The surface covered by the binder was made largely of loops, with lysines and arginines lying beside hydrophobic side chains. It belonged to a DUF2478 domain-containing protein from Alphaproteobacteria. All structures and changes in binding described here were computed, and none was measured at the bench.

Target sequence: MTLAYITLKGRGRTDAFIAKAAHALMRDGLRLCGTVRAAAPAPAGHPCDMDLRILPDGPDYRISQSLGPGARGCRLDSGVIEAIASDVETRLDRTDLLIVNKFGKLEAQGRGLCPAMTQALDADIPVLVGVNAMNLDDFLEFSDGMATSLPPSLDTLRTWARQTSAKARAGLPMPS

Starting binder, 64 residues in three helices and a short tail: GLSEEERERLRRERFDELYEIYERFRERLDKLEKEDEEKYREIEREFIKFLKENPDFSDAVFPY

Computed backbone of the complex, before any changes:
């Protein structure tokens, strides 16, 4: 069972790095499943509009809801997150690596992508998770001492992904 | 008691007060991100405390 996480300081930095890493890993030939933050469509929408892409090729989902005219905030659409989680779970049997862009508020409650992460770990599929400082304590509790912190380096991540993916495949009966 | 209109006004005023504090934290952290790691971590801890002490506000501005 292999679980790693990345935490960068600064707004949006972890999401940006995870999306960049997912792209690089797919170009390396890995079959990815999970989520990355997607760019908002043009023209620019509300400042807190948030979209997730289901790896590798979508679809994309708006995960935020407006709080009404004039409001200066938005709300997470937890129903959409649960639908994304269900879709991700259906893809795990074809997956070299699960990427969860953020261990967020729902995951801190044991919901959202937590079942997908647990299923992947149980199937010896490596998991890479983005974690913000606000949620780090809850994530460390969820991981129960299993998680490894990775530096935000594409070269380190690519090496880690190759080593853990090959090890996971080697632990299964070889096809043929 | 307060009328529903008065309650809504007070909630909006409180939200606006918290939003100004939140914006000051965000601006301060943005400036510190590349300048001072120790001070960044200090302010970040205070920001997290502020958000945890105001969960309804936090849900509205940091939902994810």

Each variant was made from the best design so far, called the template, and compared with it. Residues belong to the binder unless marked as the target's.

The first variant was E44->F + S58->A. E44, in helix 2, lay against target A133, and S58, in helix 3, grazed target K105 and M134. The predicted outcome for engagement of the target was a large loss. No reliable binding mode emerged, so contacts could not show whether the bulky ring or the missing hydroxyl was responsible.

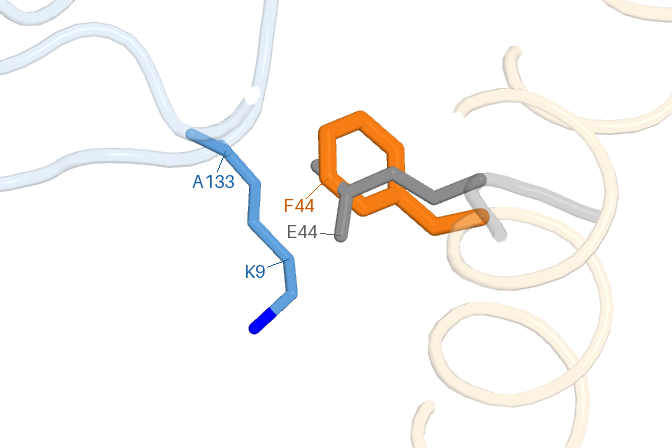
E44->F near target K9 and A133, with the old side chain gray, the new one orange and target residues blue. These views use one predicted model apiece and draw its polar contacts as dashes; a bond that most other predictions lack is treated as absent in the text.

In E8->Q + R26->Q + A60->M, helix 1 residue E8 had no lasting contact, R26 pressed against the like-charged target R11, and A60 in helix 3 formed a backbone hydrogen bond with target C74. Introduced into this binder, the set was a predicted improvement, and it became the template. Q26 still touched target R11, which gained a salt bridge to E23. M60 kept the backbone bond and reached target L67, while Q8 stayed free. Relief of charge repulsion and added hydrophobic contact were both plausible causes.

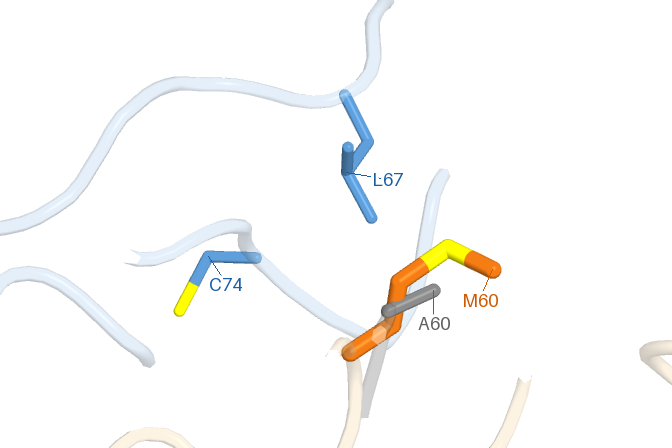
A60->M with target L67 and C74.

D16->W + Y19->D altered two helix 1 partners of target R72: D16 formed a salt bridge with it and Y19 rested on it. Predicted affinity went down. W16 now lay against the arginine, and D19 and E23 formed salt bridges to it. The target still met an acid and a ring, so their placement apparently mattered.

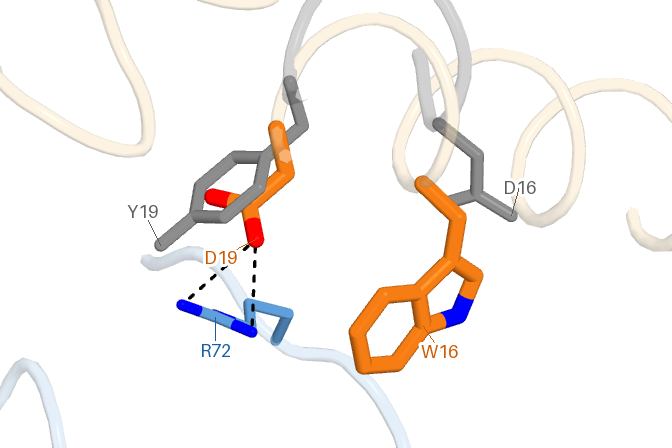
D16->W and Y19->D around target R72.

R12->K + D16->K + Y40->I changed the unengaged R12 in helix 1, the D16 bridge to target R72, and Y40 in helix 2, which lay along target K9. The predicted effect on binding was a severe impairment. The binder found no dependable placement. A lysine facing target R72 could have been repulsive, and the lost ring at 40 may also have counted.

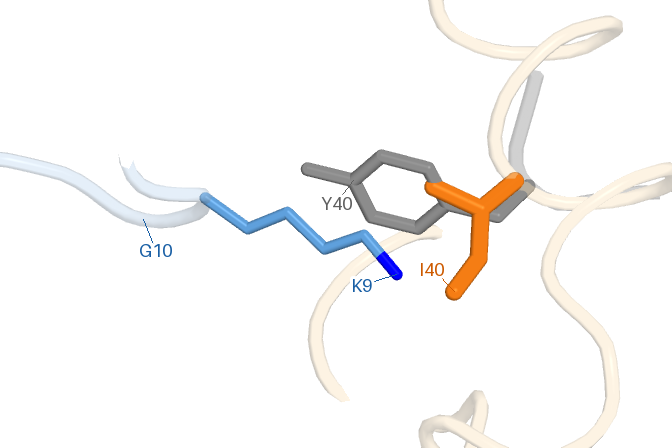
Y40->I near target K9 and G10, with the variant laid onto the earlier design's pose.

R12->D + K52->S replaced R12, which had no steady partner, and K52 in helix 2, which brushed target M134. Within the binder, these changes sharply decreased predicted affinity. Neither new residue held a contact. E23 lost its bridge to target R11 while D30 gained one, and Y40 and S58 picked up hydrogen bonds. These shifts did not explain so large a drop.

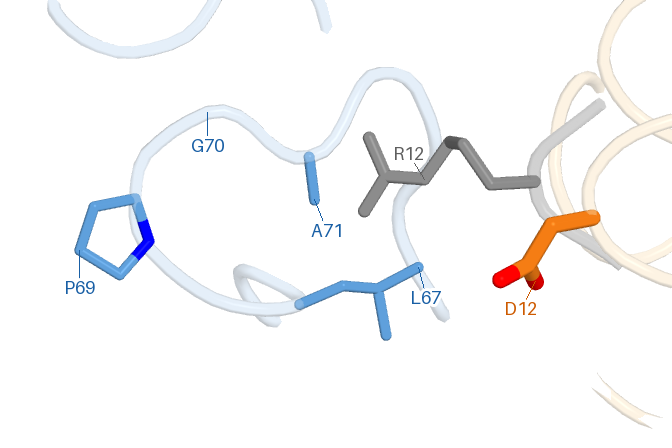
R12->D beside target L67, P69, G70 and A71.

E44->L + S58->A revisited E44, against target A133, and S58, at the edge of target M134. The computed outcome for engagement was a heavy loss. L44 and A58 kept those contacts, I48 lost target A133, and F62 settled on target M134. Both variants that removed the acid at 44 also removed the hydroxyl at 58, so the two effects could not be separated.

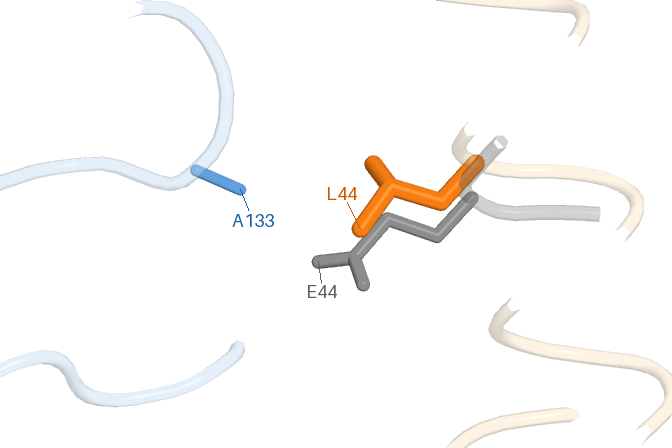
E44->L with target A133.

D30->S + K52->F + P63->K involved the unengaged D30 in helix 1, K52 beside target M134, and the tail residue P63, which sat on target M50 and C74. The combination was a major setback for predicted binding, and the modelled complex was too uncertain to read. Replacing a rigid proline with a flexible, charged lysine at a hydrophobic patch was one possible cause.

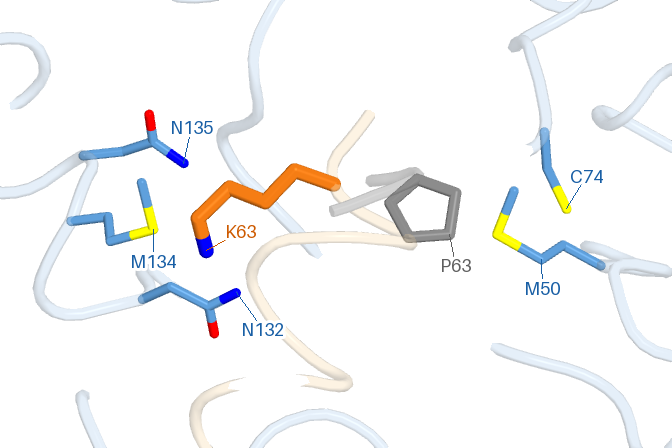
P63->K with target M50, C74, N132, M134 and N135.

In Y19->S + R41->M + Y64->W, Y19 rested on target R72, R41 in helix 2 sat near the like-charged target K9, and the terminal Y64 nestled among target I63, L76, I81 and K102. Predicted affinity fell. S19 and M41 made no steady contacts. W64 touched target L52, I63, L76, N101 and K102 and made a backbone hydrogen bond to target N135. The larger ring seemed to find room, so the cost may have come from uncovering target R72.

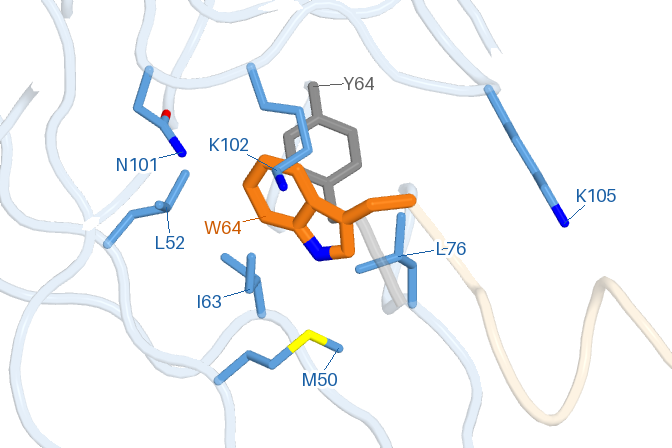
Y64->W among target M50, L52, I63, L76, N101, K102 and K105.

Y40->K + P63->I replaced the ring on target K9 and the proline on target M50 and C74. A strong impairment of binding was predicted, with no trustworthy arrangement of the two chains. K40 would have faced another lysine, and isoleucine, though hydrophobic, would not have constrained the tail as proline did.

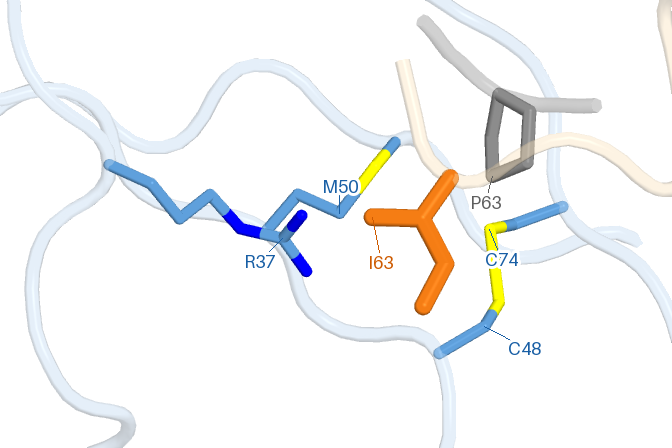
P63->I near target R37, C48, M50 and C74, with the variant laid onto the earlier design's pose.

E20->P + E37->P + M60->A changed the unengaged E20 in helix 1, the helix 2 residue E37 that bridged to target K9, and M60, which touched target L67 and C74. These changes greatly decreased predicted affinity and left the binder's position unresolved. Alanine at 60 had been compatible with the starting complex, so the prolines, which tend to break helices, were the likelier cause.

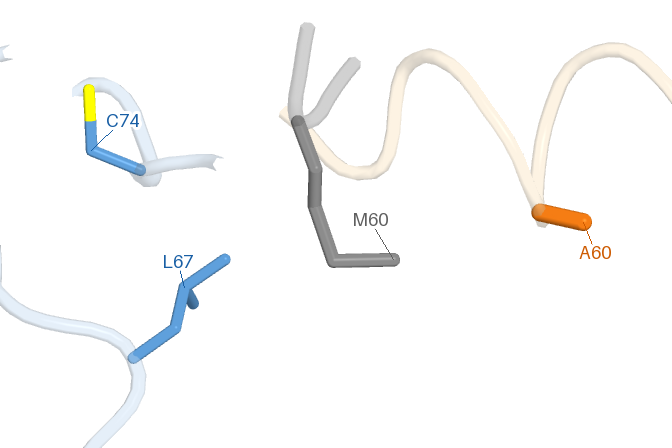
M60->A near target L67 and C74, with the variant laid onto the earlier design's pose.

R12->N + F15->Y changed neighbors on helix 1, where R12 had no steady contact and F15 lay against target R72. The predicted outcome for engagement was an improvement, and this variant became the template. N12 hydrogen-bonded to the backbone of target G70 and R72, Y15 touched target R72 and G73, and Q8 reached target A71, while Y19 left target R72. A short neutral amide probably suited the loop's exposed backbone, which neither arginine nor aspartate had engaged.

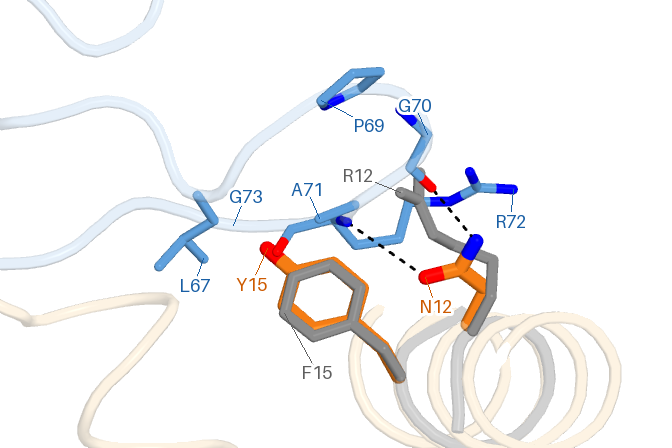
R12->N and F15->Y along target L67, P69, G70, A71, R72 and G73.

E23->T + Y40->W + K52->W affected the helix 1 salt bridge from E23 to target R11, the Y40 contact with target K9, and the light touch of K52 on target M134. The set was a large predicted setback for binding. No convincing complex formed in the model. Either the lost charge pair or the bulk of the tryptophans could have been responsible.

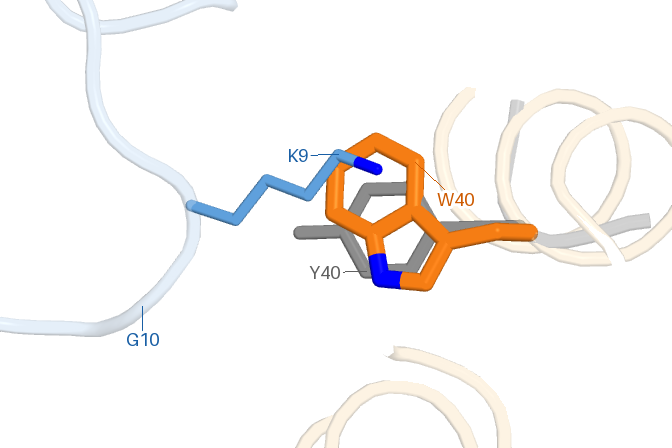
Y40->W near target K9 and G10.

Y40->T + R41->Y + D59->F replaced Y40 and R41, both near target K9, and D59 in helix 3, which formed a salt bridge with target K105. Predicted affinity dropped steeply, and the docking was uncertain. Two target lysines stood to lose partners at once, one a ring and the other an acid.

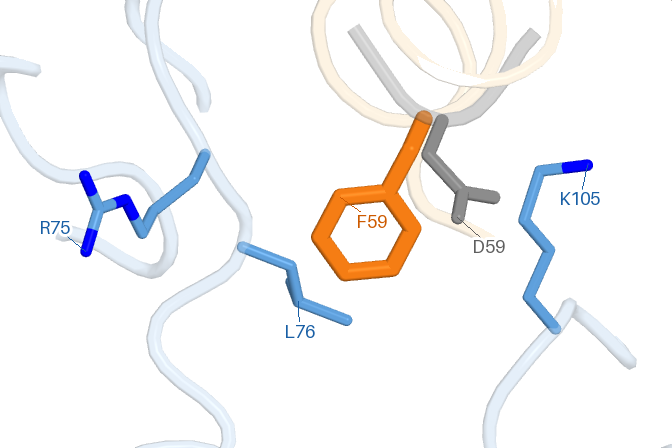
D59->F near target R75, L76 and K105.

Y22->F + Y40->F + L51->M were conservative mutations. Y22 in helix 1 skimmed target R11, Y40 lay along target K9, and L51 in helix 2 touched target M134. The predicted effect was a severe impairment, with no well-defined placement. The tyrosine hydroxyls or the shape of the leucine may have mattered. Every replacement of Y40 had fared badly, though always alongside other mutations.

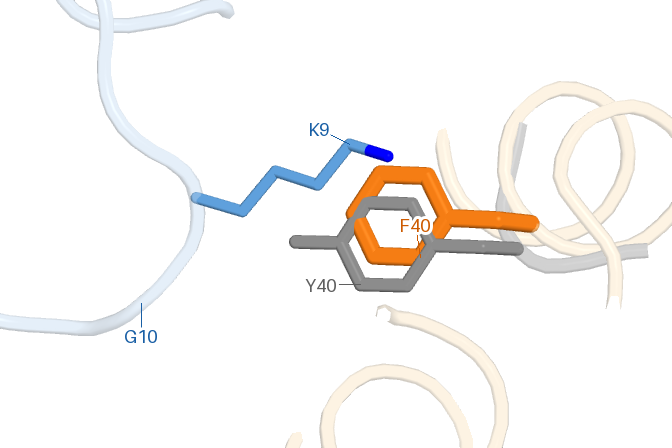
Y40->F near target K9 and G10.

In F47->L + F62->E, F47 in helix 2 had no steady target contact, and F62 in the tail just reached target M134. The changes increased predicted affinity, and the variant became the template. L47 stayed off the target. E62 made a backbone hydrogen bond to target K105, S58 gained hydrogen bonds to the same lysine, and E33 gained a backbone bond to target K9. An acid probably suited the surroundings of target K105, although L47 could have helped by adjusting the binder's own packing.

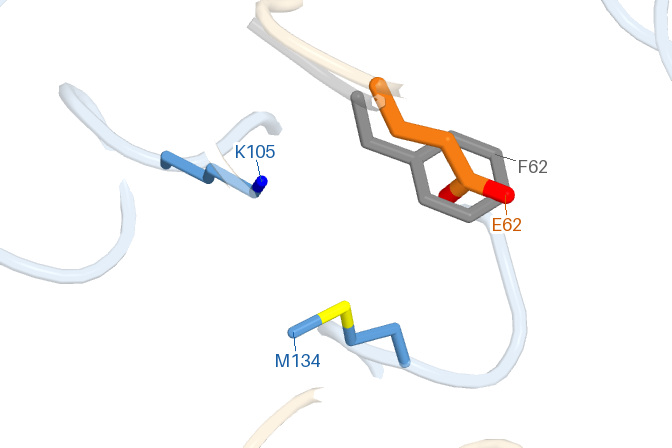
F62->E with target K105 and M134.

Q8->E + Q26->R restored two starting residues, where Q8 now touched target A71 and Q26 touched target R11. The computed outcome for engagement was a large loss. E8 made no steady contact, R26 again crowded the like-charged target R11, and N12 lost its hold on target G70 and R72. At least one of the glutamines therefore seemed important, perhaps by avoiding repulsion or by seating helix 1 on the loop.

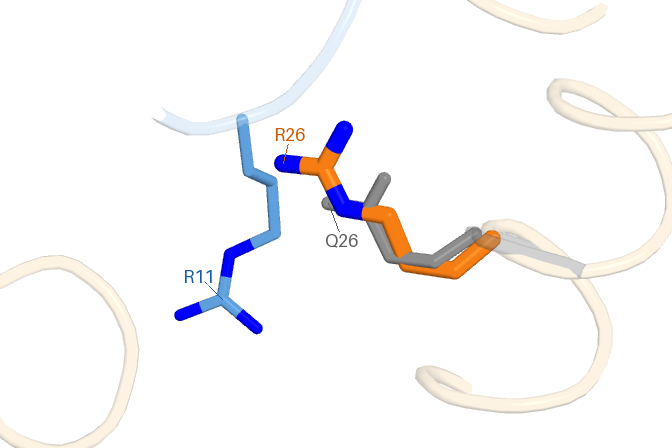
Q26->R with target R11.

E33->L + P63->E changed E33 in helix 1, which bridged to target R13 and made a backbone bond to target K9, and P63, which sat on target M50, C74, R75 and L76. The pair was a setback for predicted binding. L33 kept the backbone bond and touched target R13, but could form no salt bridge. E63 lost the proline's contacts and lay near the like-charged target D15, and S58 let go of target K105. The lost bridge and a disturbed tail could each have contributed.

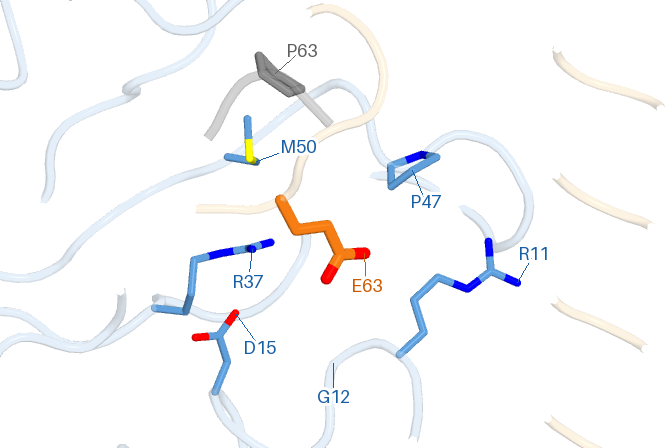
P63->E with target R11, G12, D15, R37, P47 and M50, with the old binder laid onto the new pose.

Y22->L + R41->E replaced Y22, on the fringe of target R11, and R41, close to target K9. Predicted affinity went far down. E41 formed a salt bridge with target K9, but L22 made no steady contact. Q8 lost target A71 and N12 lost its bonds to the target backbone, while Y19 and E23 engaged target R72. Helix 1 appeared to have shifted, at a cost the new charge pair did not repay.

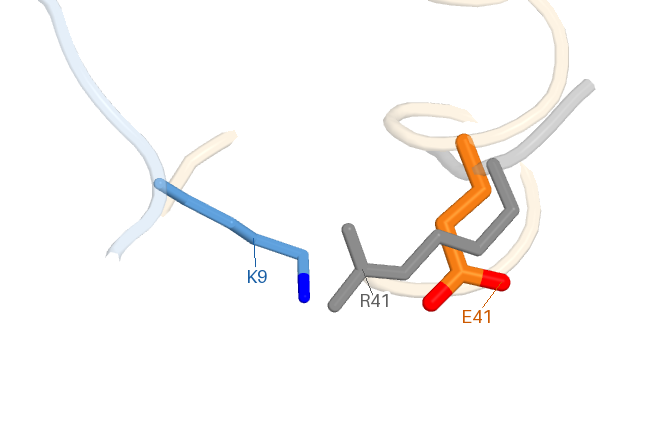
R41->E with target K9.

In Y15->F + S58->D, Y15 lay against target R72 and G73, and S58 hydrogen-bonded to target K105. The predicted effect on binding was about neutral, and the template was retained. F15 made the same contacts, while D58 kept the backbone bond and formed a salt bridge with target K105. Unless the two effects cancelled, the hydroxyl at 15 was dispensable, which pointed to N12 as the source of the earlier gain.

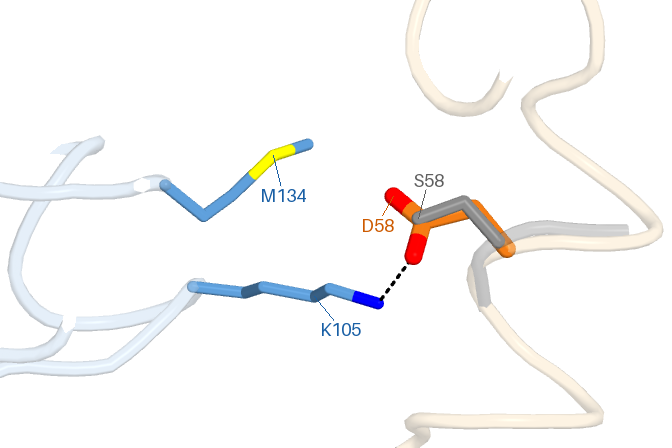
S58->D with target K105 and M134.

The best design overall carried E8->Q + R12->N + F15->Y + R26->Q + F47->L + A60->M + F62->E. Its modelled interface was confident, and it was predicted to bind far better than the starting binder.

Final sequence: GLSEEERQRLRNERYDELYEIYERFQERLDKLEKEDEEKYREIERELIKFLKENPDFSDMVEPY

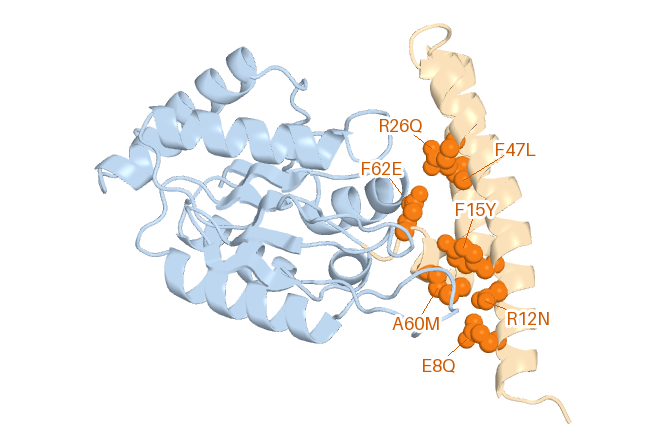
The whole final complex, with the target pale blue, the binder pale orange and side chains that differ from the start as orange spheres.

The predictions favored a binder that met the target's positive charges with well-placed acidic or neutral polar groups: E23 and Q26 at target R11, E33 at target R13, E37 at target K9, and D59, E62 and a serine or aspartate at 58 around target K105. Along the target loop from G70 to G73, they favored amides at 8 and 12, an aromatic ring at 15 and an acid at 16. Hydrophobic contact came from I48 and L51 at target M134, M60 at target L67, and P63 and Y64 around target M50 and L76.

Since mutations always came in groups, the cautions were tentative. The predictions argued against replacing Y22, Y40 or P63, making both 44 and 58 nonpolar, placing positive charge at 16 or 26, and putting prolines within helices. A new salt bridge was not enough when contacts elsewhere were lost.